Interviewer: This site mixes exposed hydrophobic side chains with acidic groups and stretches of open backbone, so a binder must cover greasy surface without stranding polar atoms. It belongs to a HicB-like antitoxin domain-containing protein from the Patescibacteria group.

The target sequence is: MKRNVSLPVFIIKEQNYFVAYTPALDFAATGDSVESAKKSFSEAVNIFLDEIEEKGTLEEVLQEFGWQKINNTLKPPEVVSQTKETIKIPSFV

The starting minibinder, of 85 residues, is: MKKDESFVELMLRQGFELIESAENGGGNYTFQGFPISERTFQLLASSILRNLKILRLFLPDLDEDIIRQMDEAIERLRRALRRLQ

Predicted complex (target, then binder):
């Protein structure tokens, strides 16, 4: 039985599709909508976590992704700040 | 993608799709029926490459044929990504 863990997930829109990405597992999935990208993301991540738990390698694998064991609990890398920075870029004209 | 596929099998299926797109697409990338940007290709391929490498090291009881496919995908993904750098 598993406890809930929140992962930082970014949804990026490109031309006609969406990318759901988490730095916590360096994992990305795509979809033709926000909903389908999130669904594909969630399904794959659940399969991944279920397999490494079943095989007994959960801690080793997650620690390779930067997770830390704190009070006997594995915690993902935390996003401590999200900002928008104004950056001057070259003109493309 | 619900067909009792392991995560490694999912990564291999998606990885070989990306590999074929990169090798056969003439500079145009596709994935799951969509044209994708070079940046999205790089993100997906890098994700799969890293996941395969980590699982190759830590996941026990991989059968020999899966190991061969993982090693092939790792090399071909690495090569496709090097062309973008």

How are its mutants judged?

Designer: Each is compared with the reference, meaning the best design so far. All structures and effects on binding here are computed predictions, not laboratory measurements.

Interviewer: Is the binder's Ser47Lys mutant predicted to strengthen or weaken binding?

Designer: Predicted to weaken it. Ser47, in the binder's second helix, hydrogen-bonds to the backbone of target Asp26 and Ala28. The mutant cannot be placed reliably, so I can only infer that lysine is too long for such a close approach.

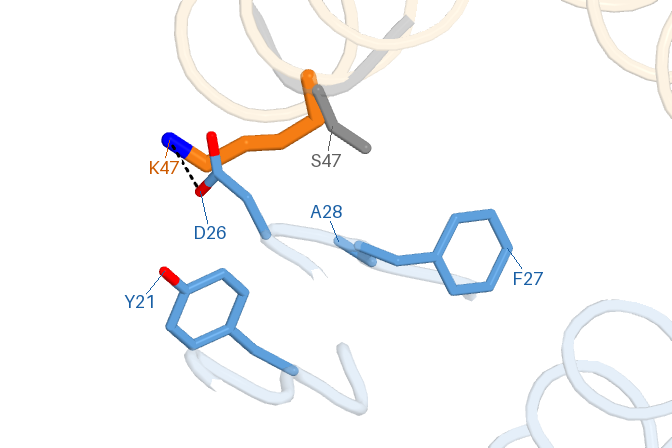
Ser47Lys, with the old side chain gray, the new one orange, and target Tyr21, Asp26, Phe27 and Ala28 blue. These views use one predicted model apiece and draw its polar contacts as dashes; a bond that most other predictions lack is treated as absent in the text.

Interviewer: Suppose Leu10Ala were present. Would this be a poorer binder?

Designer: No, it is modelled as about equally good, and the reference stays. Trimming this first-helix leucine removes its contact with target Ala44, and binder Gln32 loses its hydrogen bond to target Thr30. Neither interaction seems essential here.

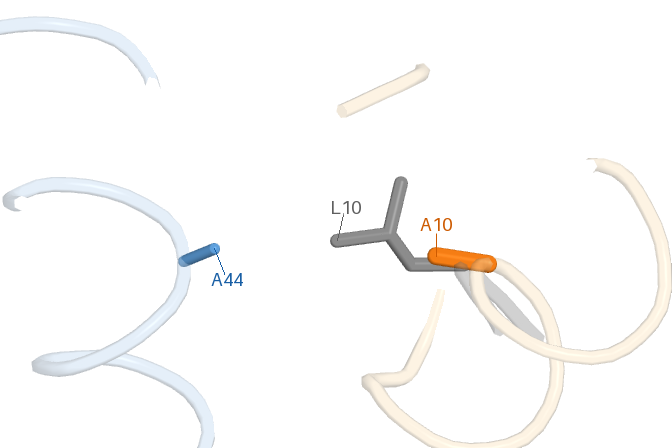
Leu10Ala beside target Ala44.

Interviewer: Is the Ile36Leu mutant a stronger binder?

Designer: No, it is expected to bind about as well, so isoleucine stays. Either isomer rests against target Tyr17 from this loop position. An added contact between binder Phe34 and target Gly31 brings no evident benefit.

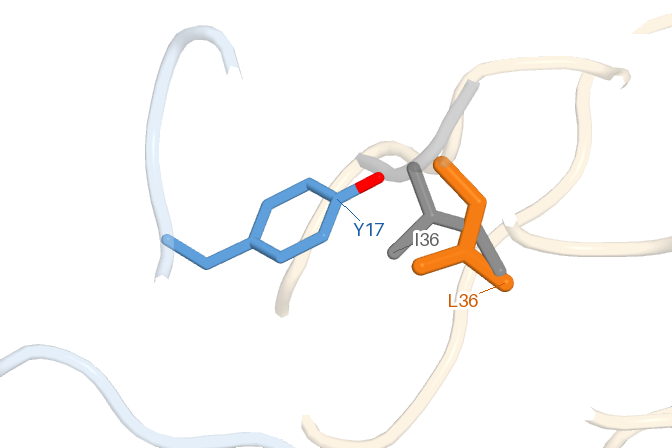
Ile36Leu beside target Tyr17.

Interviewer: Does Lys2Asn hurt binding?

Designer: No, predicted binding is essentially unchanged, and the edit is not kept. Neither residue engages the target consistently from the binder's opening loop, which probably explains the indifference.

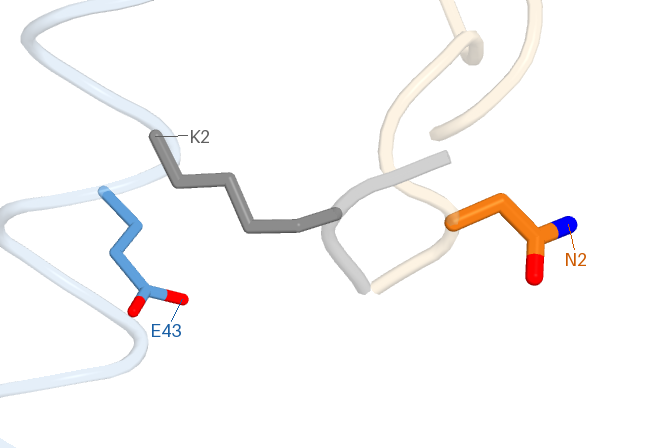
Lys2Asn, shown with target Glu43.

Interviewer: Is Met1Val predicted to strengthen or weaken binding?

Designer: Predicted to strengthen it, and this mutant becomes the reference. Valine touches the same target residues as methionine: Glu43, Ala44 and Ile47. Meanwhile binder Ser47 loses its hydrogen bond to target Ala28, so the contacts don't explain the gain. Perhaps a less flexible side chain costs less to hold still.

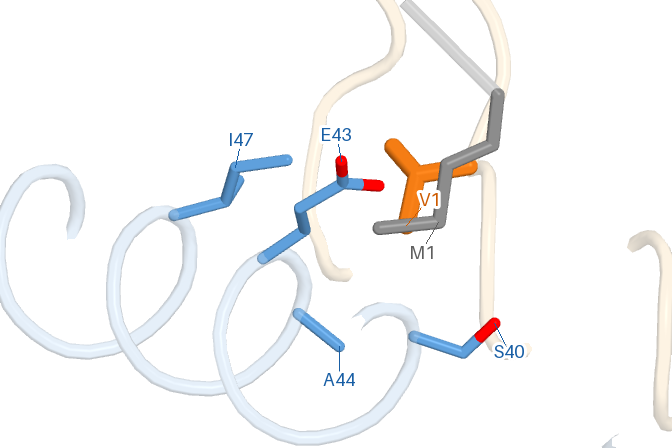
Met1Val with target Ser40, Glu43, Ala44 and Ile47.

Interviewer: Suppose Ile54Val were added. Would binding be poorer?

Designer: No, it is predicted to be better, so the edit joins Met1Val in the reference. Isoleucine, in the second helix, lies against target Glu64 and Phe65. Valine keeps both and adds target Val61, while binder Ser47 regains its bond to target Ala28. Removing one carbon may let the helix settle closer.

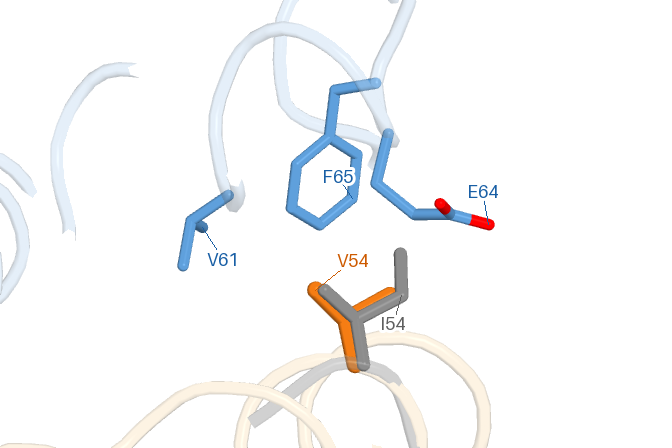
Ile54Val with target Val61, Glu64 and Phe65.

Interviewer: Is the Leu44Ala mutant a stronger binder?

Designer: No, it is predicted to be far weaker. Leu44 reaches from the second helix to cover Ala28 and Thr30 on a target strand. With alanine, no dependable binding arrangement emerges, suggesting that a lone methyl group leaves too much of that surface uncovered.

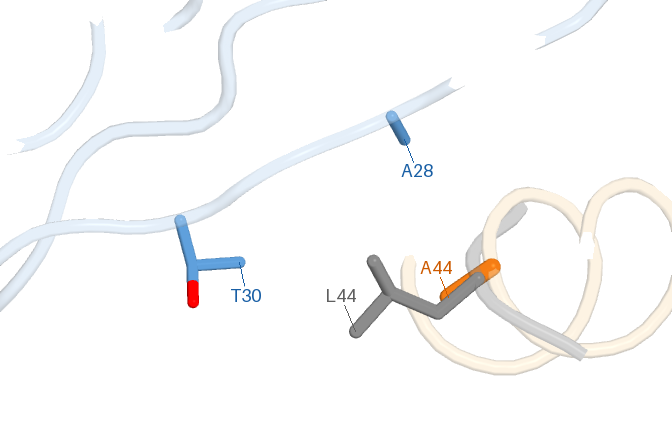
Leu44Ala with target Ala28 and Thr30.

Interviewer: Does Ser47Thr hurt binding?

Designer: Yes, it hurts predicted binding. Threonine touches target Asp26 but makes neither of serine's hydrogen bonds to the target backbone, and binder Leu55 loses contact with target Phe48. The extra methyl probably misaligns the hydroxyl. As with lysine, the likely problem is lack of room.

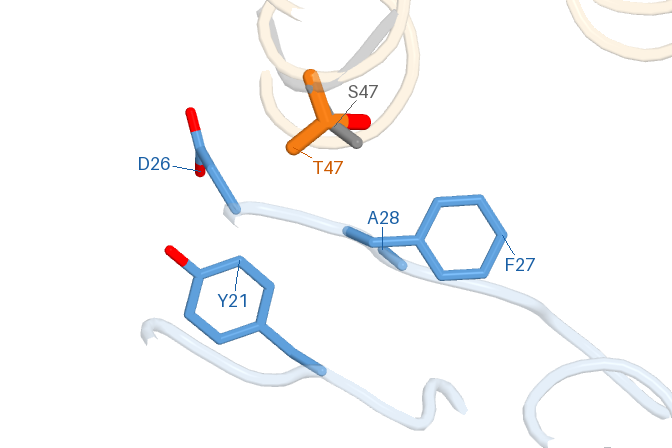
Ser47Thr with target Tyr21, Asp26, Phe27 and Ala28.

Interviewer: Should we expect Ser6His to strengthen or weaken binding?

Designer: It is predicted to weaken it greatly. Ser6, just before the first helix, only grazes target Ile47 and Glu51. Histidine presses against Glu51 and hydrogen-bonds to it, but binder Val54 loses target Val61. The bulkier ring may shift the binder, costing more than the new bond supplies.

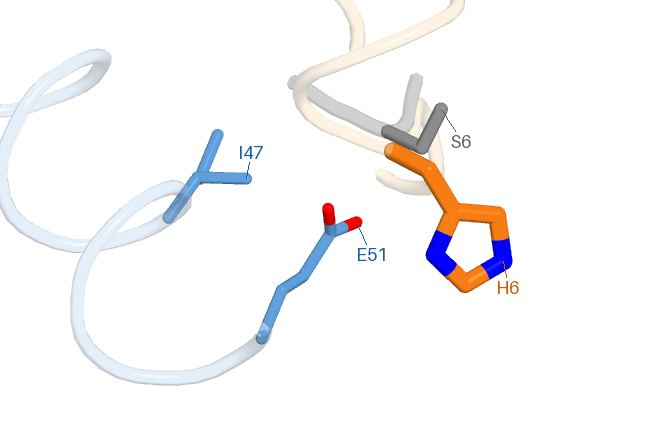
Ser6His with target Ile47 and Glu51.

Interviewer: With Phe7Leu present, would this become a poorer binder?

Designer: Yes, a much poorer one in the prediction. Phe7, in the first helix, nestles among target Phe27, Ala44 and Phe48. Leucine keeps Phe48 and the backbone hydrogen bond to target Glu51, but trades Phe27 and Ala44 for packing against target Ile47 and Glu51. Binder Leu55 also loses Phe48. Leucine apparently cannot fill the space as the ring does.

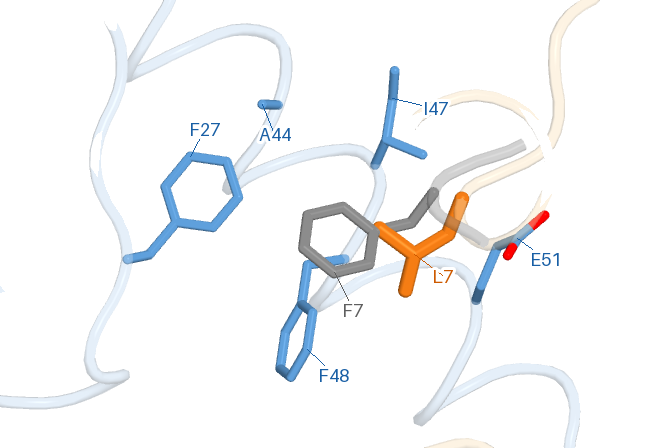
Phe7Leu with target Phe27, Ala44, Ile47, Phe48 and Glu51.

Interviewer: Does Arg50Trp make a stronger binder?

Designer: No, computed binding is far weaker. Arg50, in the second helix, forms a salt bridge with target Asp26, lies against target Phe65 and hydrogen-bonds to the backbone of target Glu64. The mutant's placement is uncertain, but a rigid, uncharged ring presumably cannot do all three jobs.

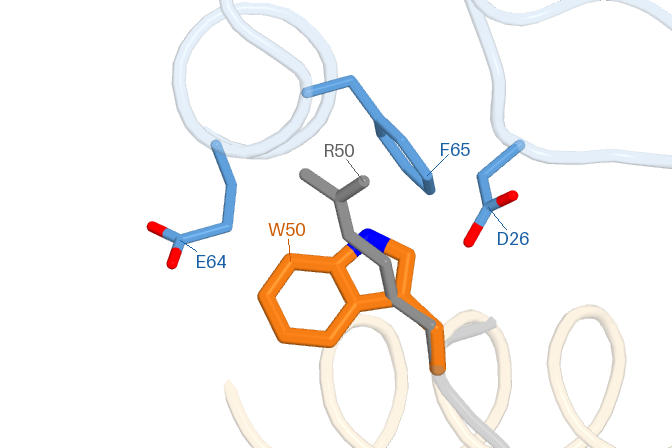
Arg50Trp with target Asp26, Glu64 and Phe65.

Interviewer: Does Phe31Trp harm binding?

Designer: Yes, modelled binding suffers. Both rings contact target Thr30 from a binder loop. Tryptophan adds a hydrogen bond to that threonine, while binder Gln32 loses its own. The exchange alone doesn't explain the decline, though the larger ring may disturb the loop.

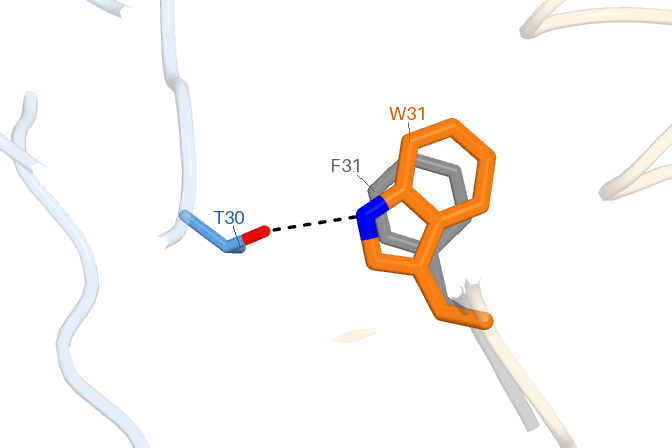
Phe31Trp beside target Thr30.

Interviewer: Is Leu43Phe predicted to strengthen or weaken binding?

Designer: Predicted to weaken it sharply. Leu43, in the second helix, fits against target Tyr21 and Ala28, whereas phenylalanine makes no lasting contact. Both are hydrophobic, so the difference probably lies in size and shape.

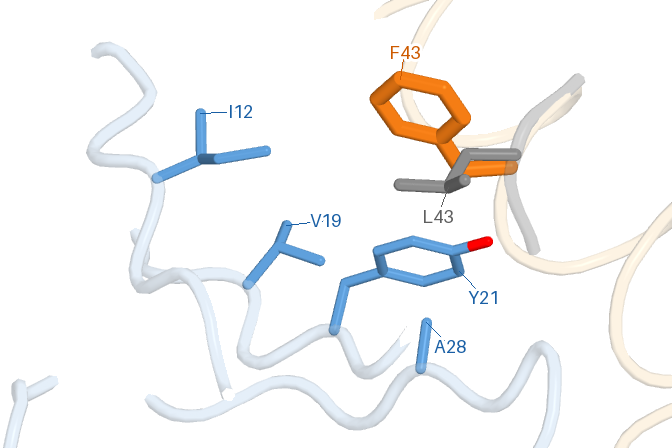
Leu43Phe with target Ile12, Val19, Tyr21 and Ala28.

Interviewer: Suppose the binder carried Glu5Asp. Would it be poorer?

Designer: Yes, it is expected to be poorer. Either acid merely brushes target Ile47 from the opening loop. However, binder Val1 loses its contact with Ile47, and binder Val54 loses target Val61. The effect looks indirect, perhaps through a change in loop shape.

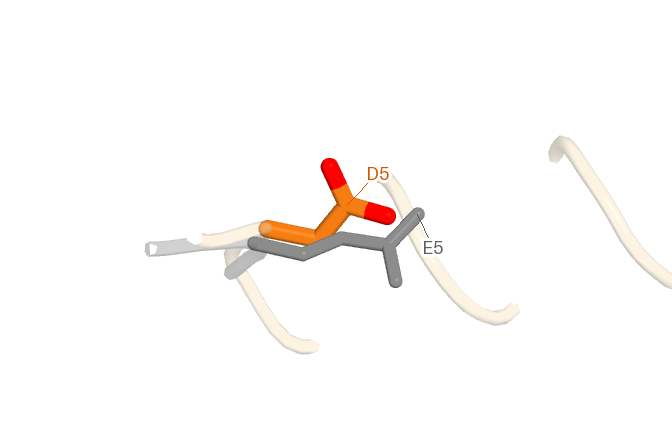
Glu5Asp, with no target residue near enough to be drawn.

Interviewer: Is the Phe7Met mutant a stronger binder?

Designer: No, it is predicted to be much weaker. On the target, methionine retains Ala44, Phe48 and the hydrogen bond to Glu51, and adds Ile47, but misses Phe27. Binder Leu43 and Pro60 also lose target Ala28 and Thr57, respectively. Both replacements for Phe7 give up Phe27, which suggests that this ring-to-ring contact matters.

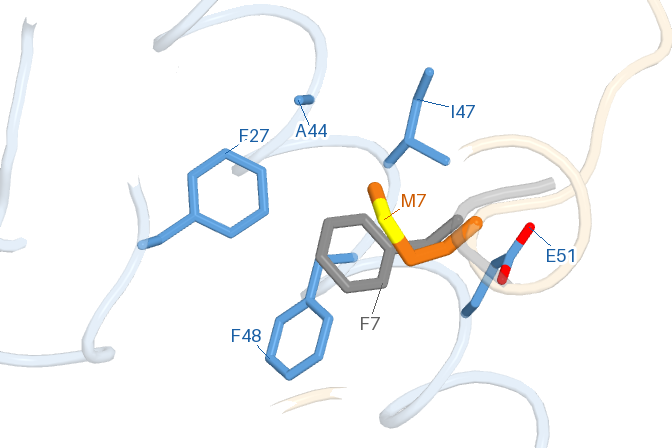
Phe7Met with target Phe27, Ala44, Ile47, Phe48 and Glu51.

Interviewer: Does Asn51His hurt binding?

Designer: No, it is predicted to help greatly, and this mutant becomes the reference. Asparagine, in the second helix, hydrogen-bonds to the backbone of target Asp26. Histidine bonds to the backbone of target Leu25 instead, and sets its ring against target Phe27, Phe48 and Phe65. Elsewhere, binder Arg39 gains a salt bridge with target Glu14, while binder Ser47 loses its bond to target Ala28. The likely advantage is that one side chain now serves both polar backbone and an aromatic cluster.

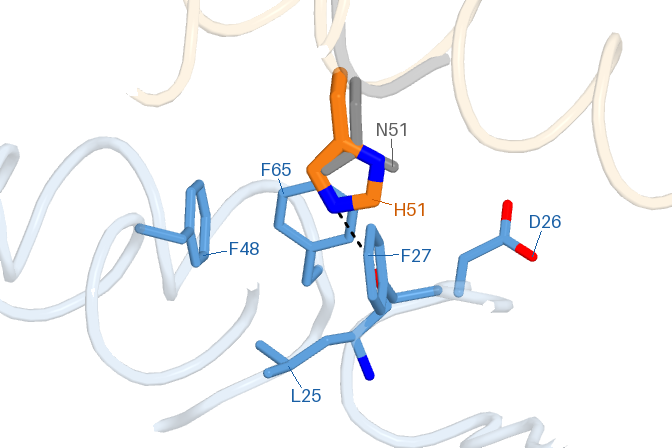
Asn51His with target Leu25, Asp26, Phe27, Phe48 and Phe65.

Interviewer: Is Phe58Ala predicted to strengthen or weaken binding?

Designer: Neither; predicted binding stays about the same, and the reference keeps phenylalanine. From the end of the second helix, that ring lies across target Glu60, Val61 and Glu64, whereas alanine only skims target Thr57, Glu60 and Val61. Covering this largely acidic surface with a ring seems to add little.

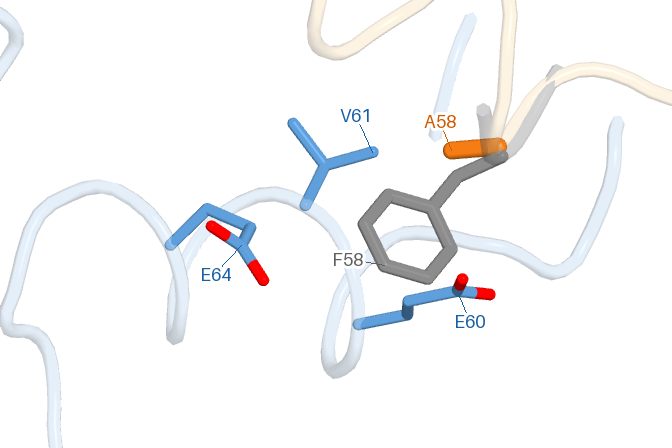
Phe58Ala with target Glu60, Val61 and Glu64.

Interviewer: Which design is best overall?

Designer: The one carrying Met1Val, Ile54Val and Asn51His. Its interface is modelled with confidence, and it is predicted to bind far better than the starting design.

Its sequence is: VKKDESFVELMLRQGFELIESAENGGGNYTFQGFPISERTFQLLASSILRHLKVLRLFLPDLDEDIIRQMDEAIERLRRALRRLQ

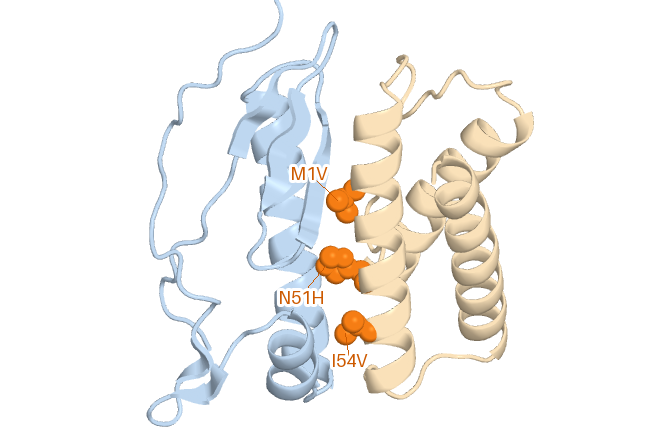
The whole final complex, with the target pale blue, the binder pale orange and the side chains that differ from the start as orange spheres.

Interviewer: What does this target want from a binder?

Designer: The predictions favor rings against the target's cluster of Phe27, Phe48 and Phe65: phenylalanine at binder position 7, and at 51 a histidine that also bonds to backbone. Along the target's strands, they favor leucines at binder positions 43 and 44, a small serine at 47, and arginine at 50 to pair with target Asp26. Compact valines are preferred at binder positions 1 and 54, while 2, 10, 36 and 58 tolerate the edits tried.

They argue against removing the ring at 7, shrinking 44, enlarging 6, 31, 43 or 47, shortening the acid at 5, or trading the charge at 50 for a bulky ring. Overall, they favor side chains that match the local shape and polarity while leaving the main hydrophobic contacts in place.